The target was a bacterial glutathione peroxidase: MPLPASLTTLDGAPLDPGTLANKVVLFVNVASQCGLTPQYSGLVELDKQFDDLVVVGVPCNQFGSQEPGTPDEIKDFAQSKYDVEFTLLEKQDVNGPNRSPLYQFLVGNGEDIAWNFGKFVVGRDGEVVERFEPQTPPDDPKLKATIEKALA

The starting design was a 66-residue minibinder: GLSLKEKRELFALHDRVKNISEEKGLHEEAEELYDIMLEALEGENQKYYYKLFKKAYKEFIKKAAQ

Predicted complex (target, then binder):
Amino acid sequence: MPLPASLTTLDGAPLDPGTLANKVVLFVNVASQCGLTPQYSGLVELDKQFDDLVVVGVPCNQFGSQEPGTPDEIKDFAQSKYDVEFTLLEKQDVNGPNRSPLYQFLVGNGEDIAWNFGKFVVGRDGEVVERFEPQTPPDDPKLKATIEKALA
Amino acid sequence: GLSLKEKRELFALHDRVKNISEEKGLHEEAEELYDIMLEALEGENQKYYYKLFKKAYKEFIKKAAQ
């Protein structure tokens, strides 16, 4: 099953398909009011570290109701507090009957997302390479090794 | 290992620990709970550390309520 071609940014615009073409992509479901929200800093650094890595944040309010904001509030928070410049997608469900097509693809028949800041590495071929749990920080050696291998 | 429900519980409780610690301190206690959570999520004796986390969490909440 390929990565969905039609993604919508937090601003409500279609994401340019070329943004992800032939890239390794790290999808992370995110929230502004979580104890793990400081991981945004490491995600910003990770996005800068590799030219062909694209970090994509996916706002989701399903865990602790910790992403209640409007698109503008979410964007303003991420940019002002953590200097996020990488893509944020529209807020969406990652579990349950209204799970987005993106998360239908990422999770497949696997275990539901456990919490905010779950991570999926998708290779250049658009296939999921590996999944990482919320507690895995962006600077984790295994996560970086997986990204490096997928970039090779 | 832990069920999805048990994992979600650990994340939710530890999230509350982090919020309380930011407000009230108790940073050493919060770090200890984080280490216990990692053993519960990834260690060799996950059920033991899951129960230990819940006990330590109750003590943390009592201490924070002072």

The site consisted mostly of target loops. Along the binder's first helix, L4, K7 and R8 met the target stretch from E111 to A114, binder F11 and A12 lay against target W115, and binder D15 and K18 reached target G35. From the second helix, L38, L41 and E42 gathered around target Q135. All structures and effects on binding described here were computed, and none has been tested experimentally.

## Variant 1: K18→E

With K18→E, in the first helix, predicted affinity was essentially unchanged. Glutamate rested against target G35 as lysine had, suggesting that charge mattered little at this contact. The starting design remained the current lead.

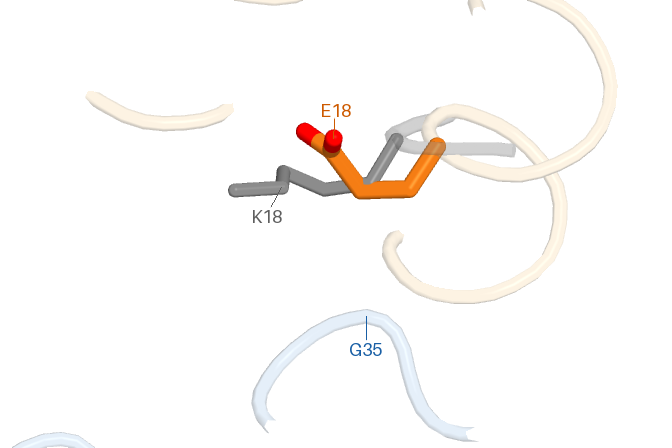
K18→E beside target G35, with the old side chain in gray, the new one in orange and the target in blue. Dashes in these pictures mark polar contacts in a single prediction; the discussion ignores those that don't recur across predictions.

## Variant 2: K7→N and L38→T

Combining K7→N and L38→T ranked far lower. K7 had formed a salt bridge with target E111, and L38 had packed against target Q135. The variant could not be placed reliably on the target, so its contacts were unknown and neither substitution could be singled out.

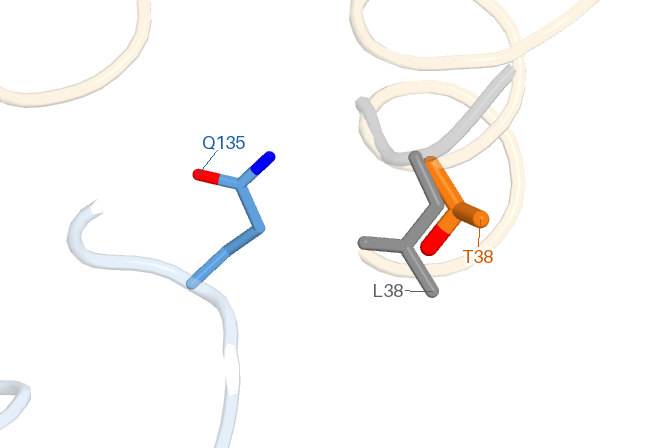
L38→T near target Q135, with the variant superimposed on the earlier design's pose.

## Variant 3: K18→R and L41→N

Predicted affinity decreased with K18→R and L41→N. Binder R18 and Y34 gained hydrogen bonds to the target backbone at G35 and Q135, respectively, but N41 only grazed Q135 where leucine had packed against it. The lost nonpolar packing may have outweighed the new bonds.

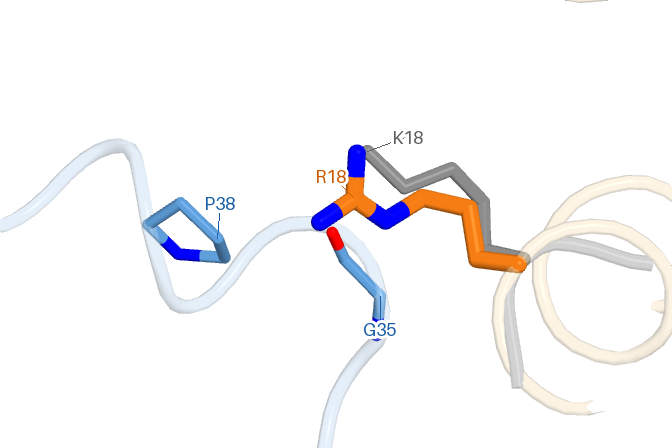
K18→R with target G35 and P38.

## Variant 4: R8→Y

On its own, R8→Y was computed to be unfavorable. Arginine had made a salt bridge to target D112, hydrogen-bonded to the I113 backbone and leaned on A114. Tyrosine lay against target F63 instead, an aromatic contact that apparently could not replace arginine's polar hold on the loop.

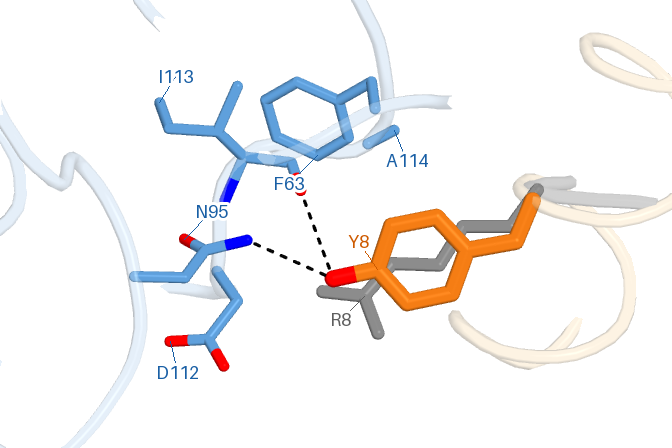
R8→Y among target F63, D112, I113 and A114.

## Variant 5: D15→S

D15→S ranked higher and became the current lead. Serine kept the hydrogen bonds to target Q66 and the G35 backbone while also fitting against C34. A small, neutral hydroxyl may suit this spot better than a carboxylate, which is costly to remove from water.

Contacts shifted elsewhere too. Binder R8 gained a bond to the target's A114 backbone and contact with W115, and binder F11 reached target L36. Binder L4 left target E111 and D112, and the K7 salt bridge disappeared.

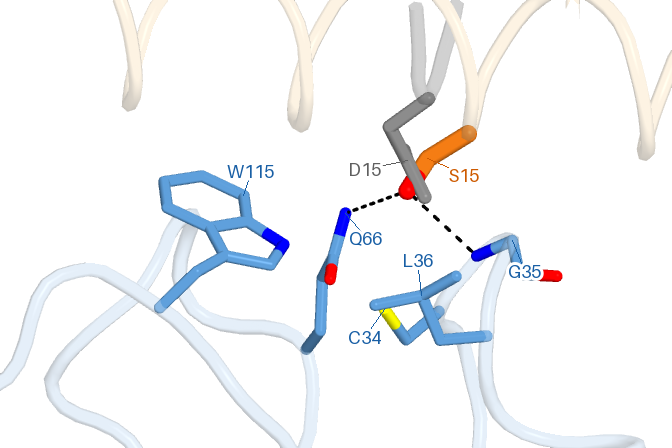
D15→S surrounded by target C34, G35, L36, Q66 and W115.

## Variant 6: A12→Y and E42→N

Predicted affinity increased with A12→Y and E42→N, and both were carried forward. Tyrosine offered target W115 a broader surface than alanine had. In the second helix, asparagine preserved glutamate's hydrogen bond to target Q135, though not its packing. Either the added ring or the removed charge could have helped.

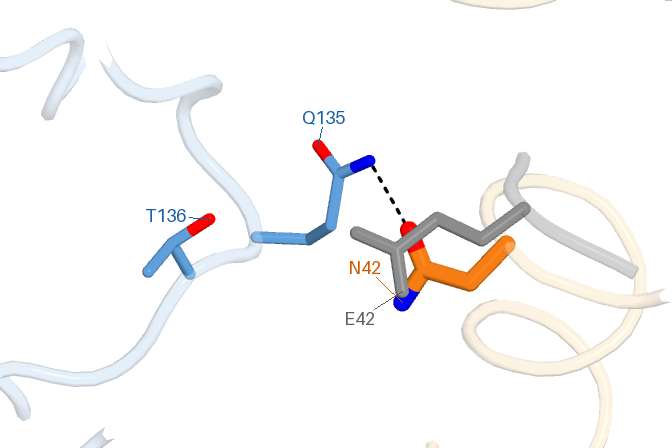
E42→N next to target Q135 and T136.

## Variant 7: L4→I and Y12→F

The pair L4→I and Y12→F ranked level with the current lead and was not kept. Isoleucine stayed on target A114 and also touched D112, while phenylalanine maintained the contact with target W115. The tyrosine hydroxyl therefore seemed dispensable.

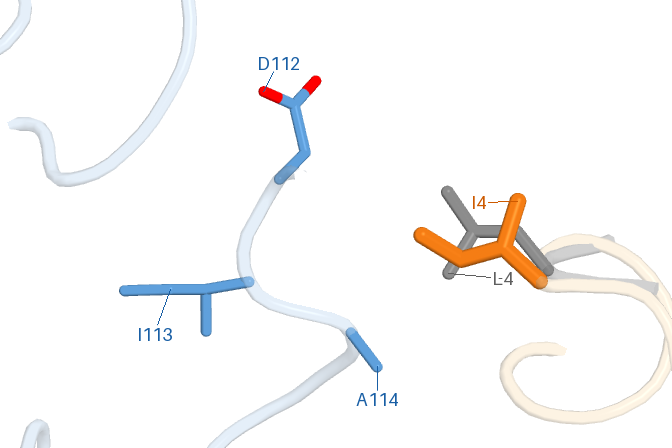
L4→I alongside target D112, I113 and A114.

## Variant 8: L41→Q

L41→Q was computed to be strongly unfavorable. Leucine had rested against target Q135, whereas the variant had no dependable bound arrangement. Together with the earlier variant containing N41, this suggested that the position needs a nonpolar side chain even though its target partner is polar.

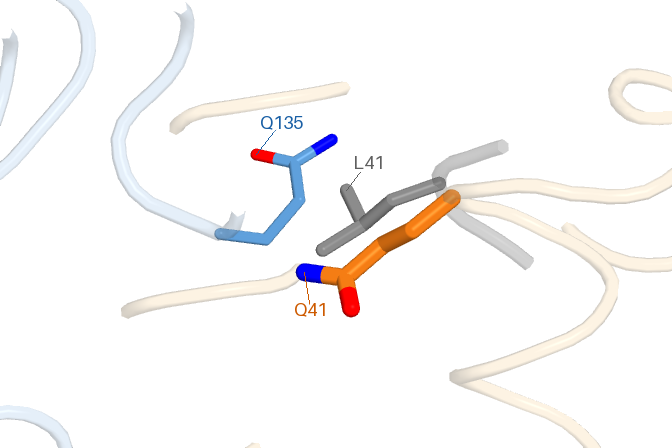
L41→Q near target Q135.

## Variant 9: L13→M and K18→F

Together, L13→M and K18→F ranked higher, and both entered the current lead. Phenylalanine extended lysine's contact with target G35 to P38, and binder N19 gained a hydrogen bond to the backbone of target Q33. Position 13 had no consistent target contact before or after. Aromatic rings sit well against glycine and proline, making F18 the likelier contributor, although it was never tried alone.

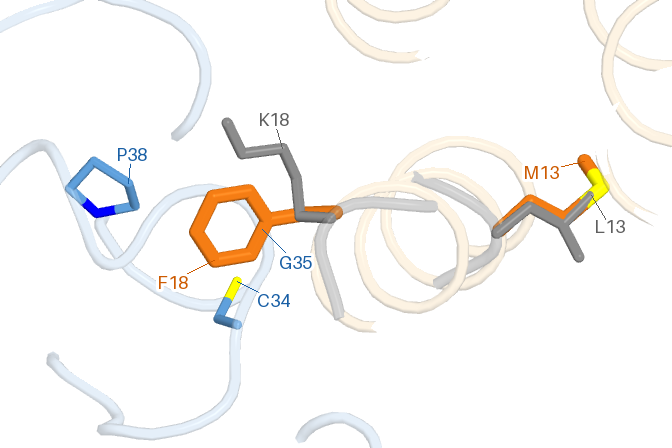
K18→F and L13→M, shown with target C34, G35 and P38.

## Variant 10: F11→Y and M37→W

F11→Y with M37→W decreased predicted affinity. Y11 retained target W115 and P134 and hydrogen-bonded to Q135, but lost L36. W37 packed against target Q135, whereas methionine had only brushed L36. Binder H14 picked up target L36, yet binder S15, N19 and L38 lost their respective contacts with target C34, Q33 and Q135. The added bulk may have unsettled the fit of both helices.

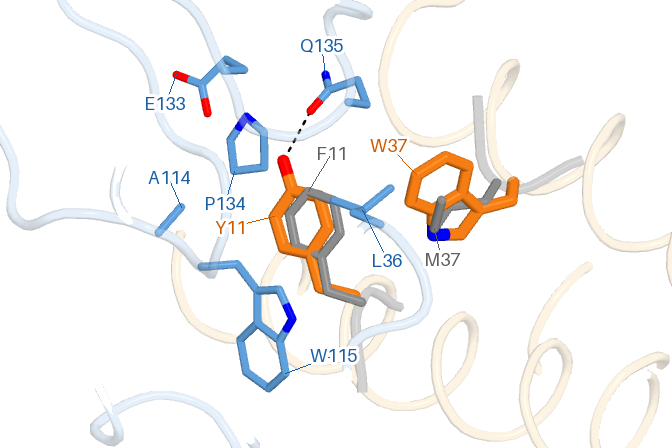
F11→Y and M37→W amid target L36, W115, P134 and Q135.

## Variant 11: Y34→M and N42→V

The variant carrying Y34→M and N42→V ranked lower. Binder position 34 skimmed target L36 with either side chain, while valine replaced the hydrogen bond to target Q135 with simple packing. Losing that bond was a plausible cause, despite a new contact between binder Y12 and target G64, but an effect of M34 could not be excluded.

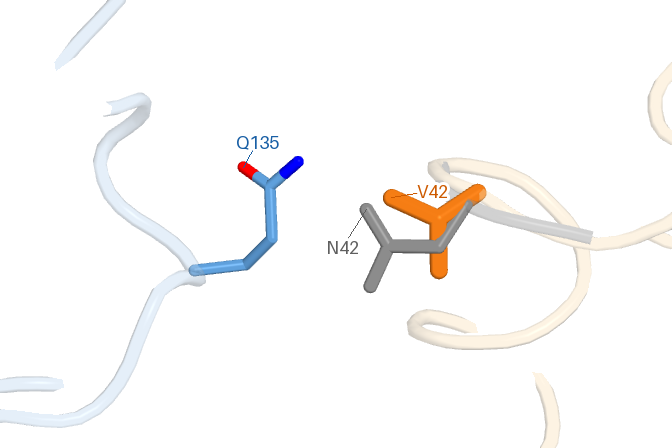
N42→V beside target Q135.

## Variant 12: R8→K and L38→Y

Predicted affinity decreased sharply with R8→K and L38→Y. Lysine still lay against target W115 but lacked arginine's bonds to the I113 and A114 backbone, so positive charge alone did not preserve them. Y38 made no lasting target contact where leucine had met Q135, and binder N42 lost its bond to that residue. Either helix could have accounted for the drop.

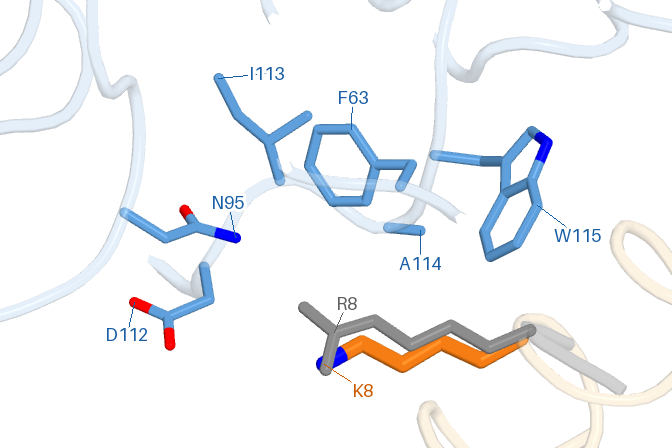
R8→K with target D112, I113, A114 and W115.

## Variant 13: N19→H and N42→Q

N19→H and N42→Q were computed to be roughly neutral together, leaving the current lead in place. Histidine kept the bond to the target's Q33 backbone and added some packing there, and glutamine still bonded to target Q135. Both positions appeared to accept another side chain able to make the same bond.

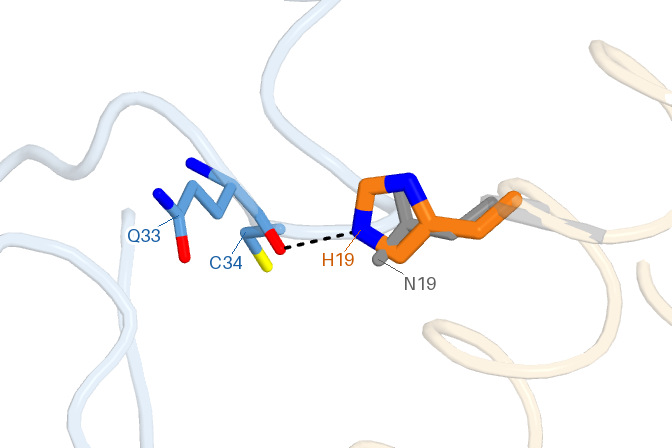
N19→H next to target Q33 and C34.

## Variant 14: L4→M and Y12→R

The ranking hardly moved with L4→M and Y12→R, and neither was adopted. Methionine took over leucine's contact with target A114, and arginine took over tyrosine's with target W115. Arginine's flat guanidinium group can lie against tryptophan much as a ring does, which might explain the tolerance.

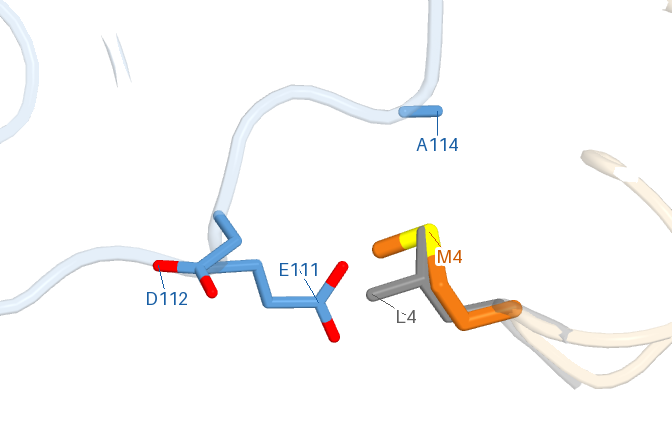
L4→M near target E111, D112 and A114.

## Variant 15: K7→E and R8→Y

K7→E combined with R8→Y ranked much lower. Y8 touched target W115 but gave up the backbone bonds to I113 and A114. E7 lost lysine's marginal contact with target E133, and binder L4 came away from target A114. The missing arginine probably mattered, as when R8→Y was tried alone, and a negative charge near an acidic part of the target may have added to the cost.

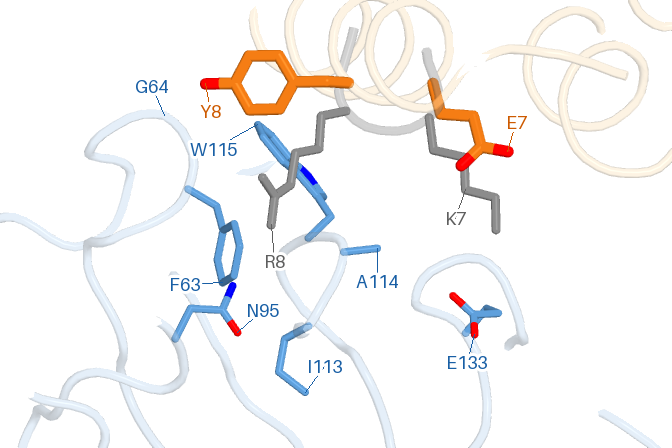
R8→Y and K7→E with target F63, I113, A114, W115 and E133.

## Variant 16: M37→I

M37→I alone caused a large decrease in predicted affinity. Methionine had only a glancing contact with target L36, and isoleucine had no persistent one, a difference too small to explain the result. However, binder S15, N19 and L38 lost their contacts with target C34, Q33 and Q135, just as in the variant containing W37. Flexible, unbranched methionine may have helped seat the helices in a way that neither replacement could.

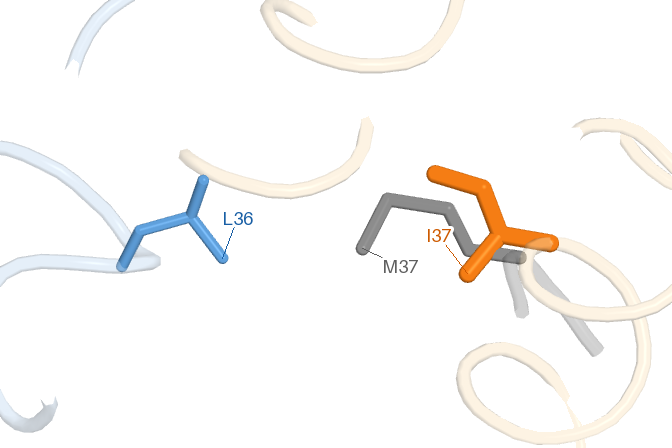
M37→I beside target L36.

## The final design and what the target favored

The best design was variant 9, which carried A12→Y, L13→M, D15→S, K18→F and E42→N: GLSLKEKRELFYMHSRVFNISEEKGLHEEAEELYDIMLEALNGENQKYYYKLFKKAYKEFIKKAAQ

It ranked far higher than the starting design, and its interface was predicted with confidence. The modeled contacts also included binder H14 against target G35 and a salt bridge from binder E22 to target K81.

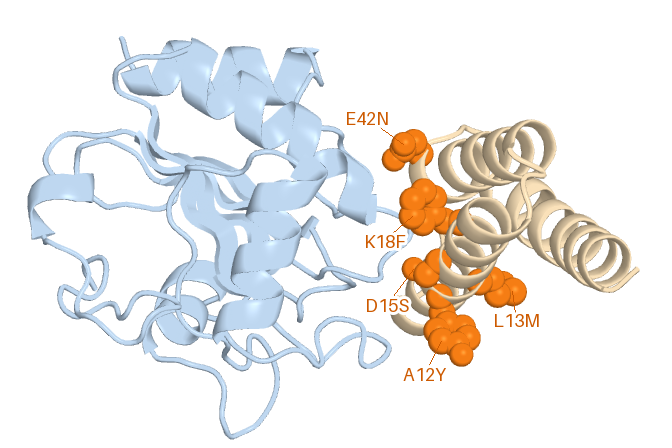
The final complex, with the target in pale blue, the binder in pale orange and side chains that differ from the start as orange spheres.

On the binder's first helix, the predictions favored arginine at position 8 to bond with the target backbone at I113 and A114, and a small, neutral hydrogen-bonding residue at 15 beside target C34, G35 and Q66. Binder F11 spanned target L36, W115, P134 and Q135, and an aromatic ring at 18 covered target G35 and P38, though support for both rings came from paired substitutions. Binder position 12 accepted tyrosine, phenylalanine or arginine against target W115, position 4 took several nonpolar side chains, and position 19 took asparagine or histidine.

On the second helix, the predictions favored surrounding target Q135 with leucines at binder positions 38 and 41 and a hydrogen-bonding amide at 42, while keeping methionine at 37. The clearest things to avoid were tyrosine at 8, a polar residue at 41 and isoleucine at 37. Lysine at 8, tyrosine at 11, tryptophan at 37, valine at 42 and replacements of L38 also appeared in lower-ranking designs, but only alongside another substitution.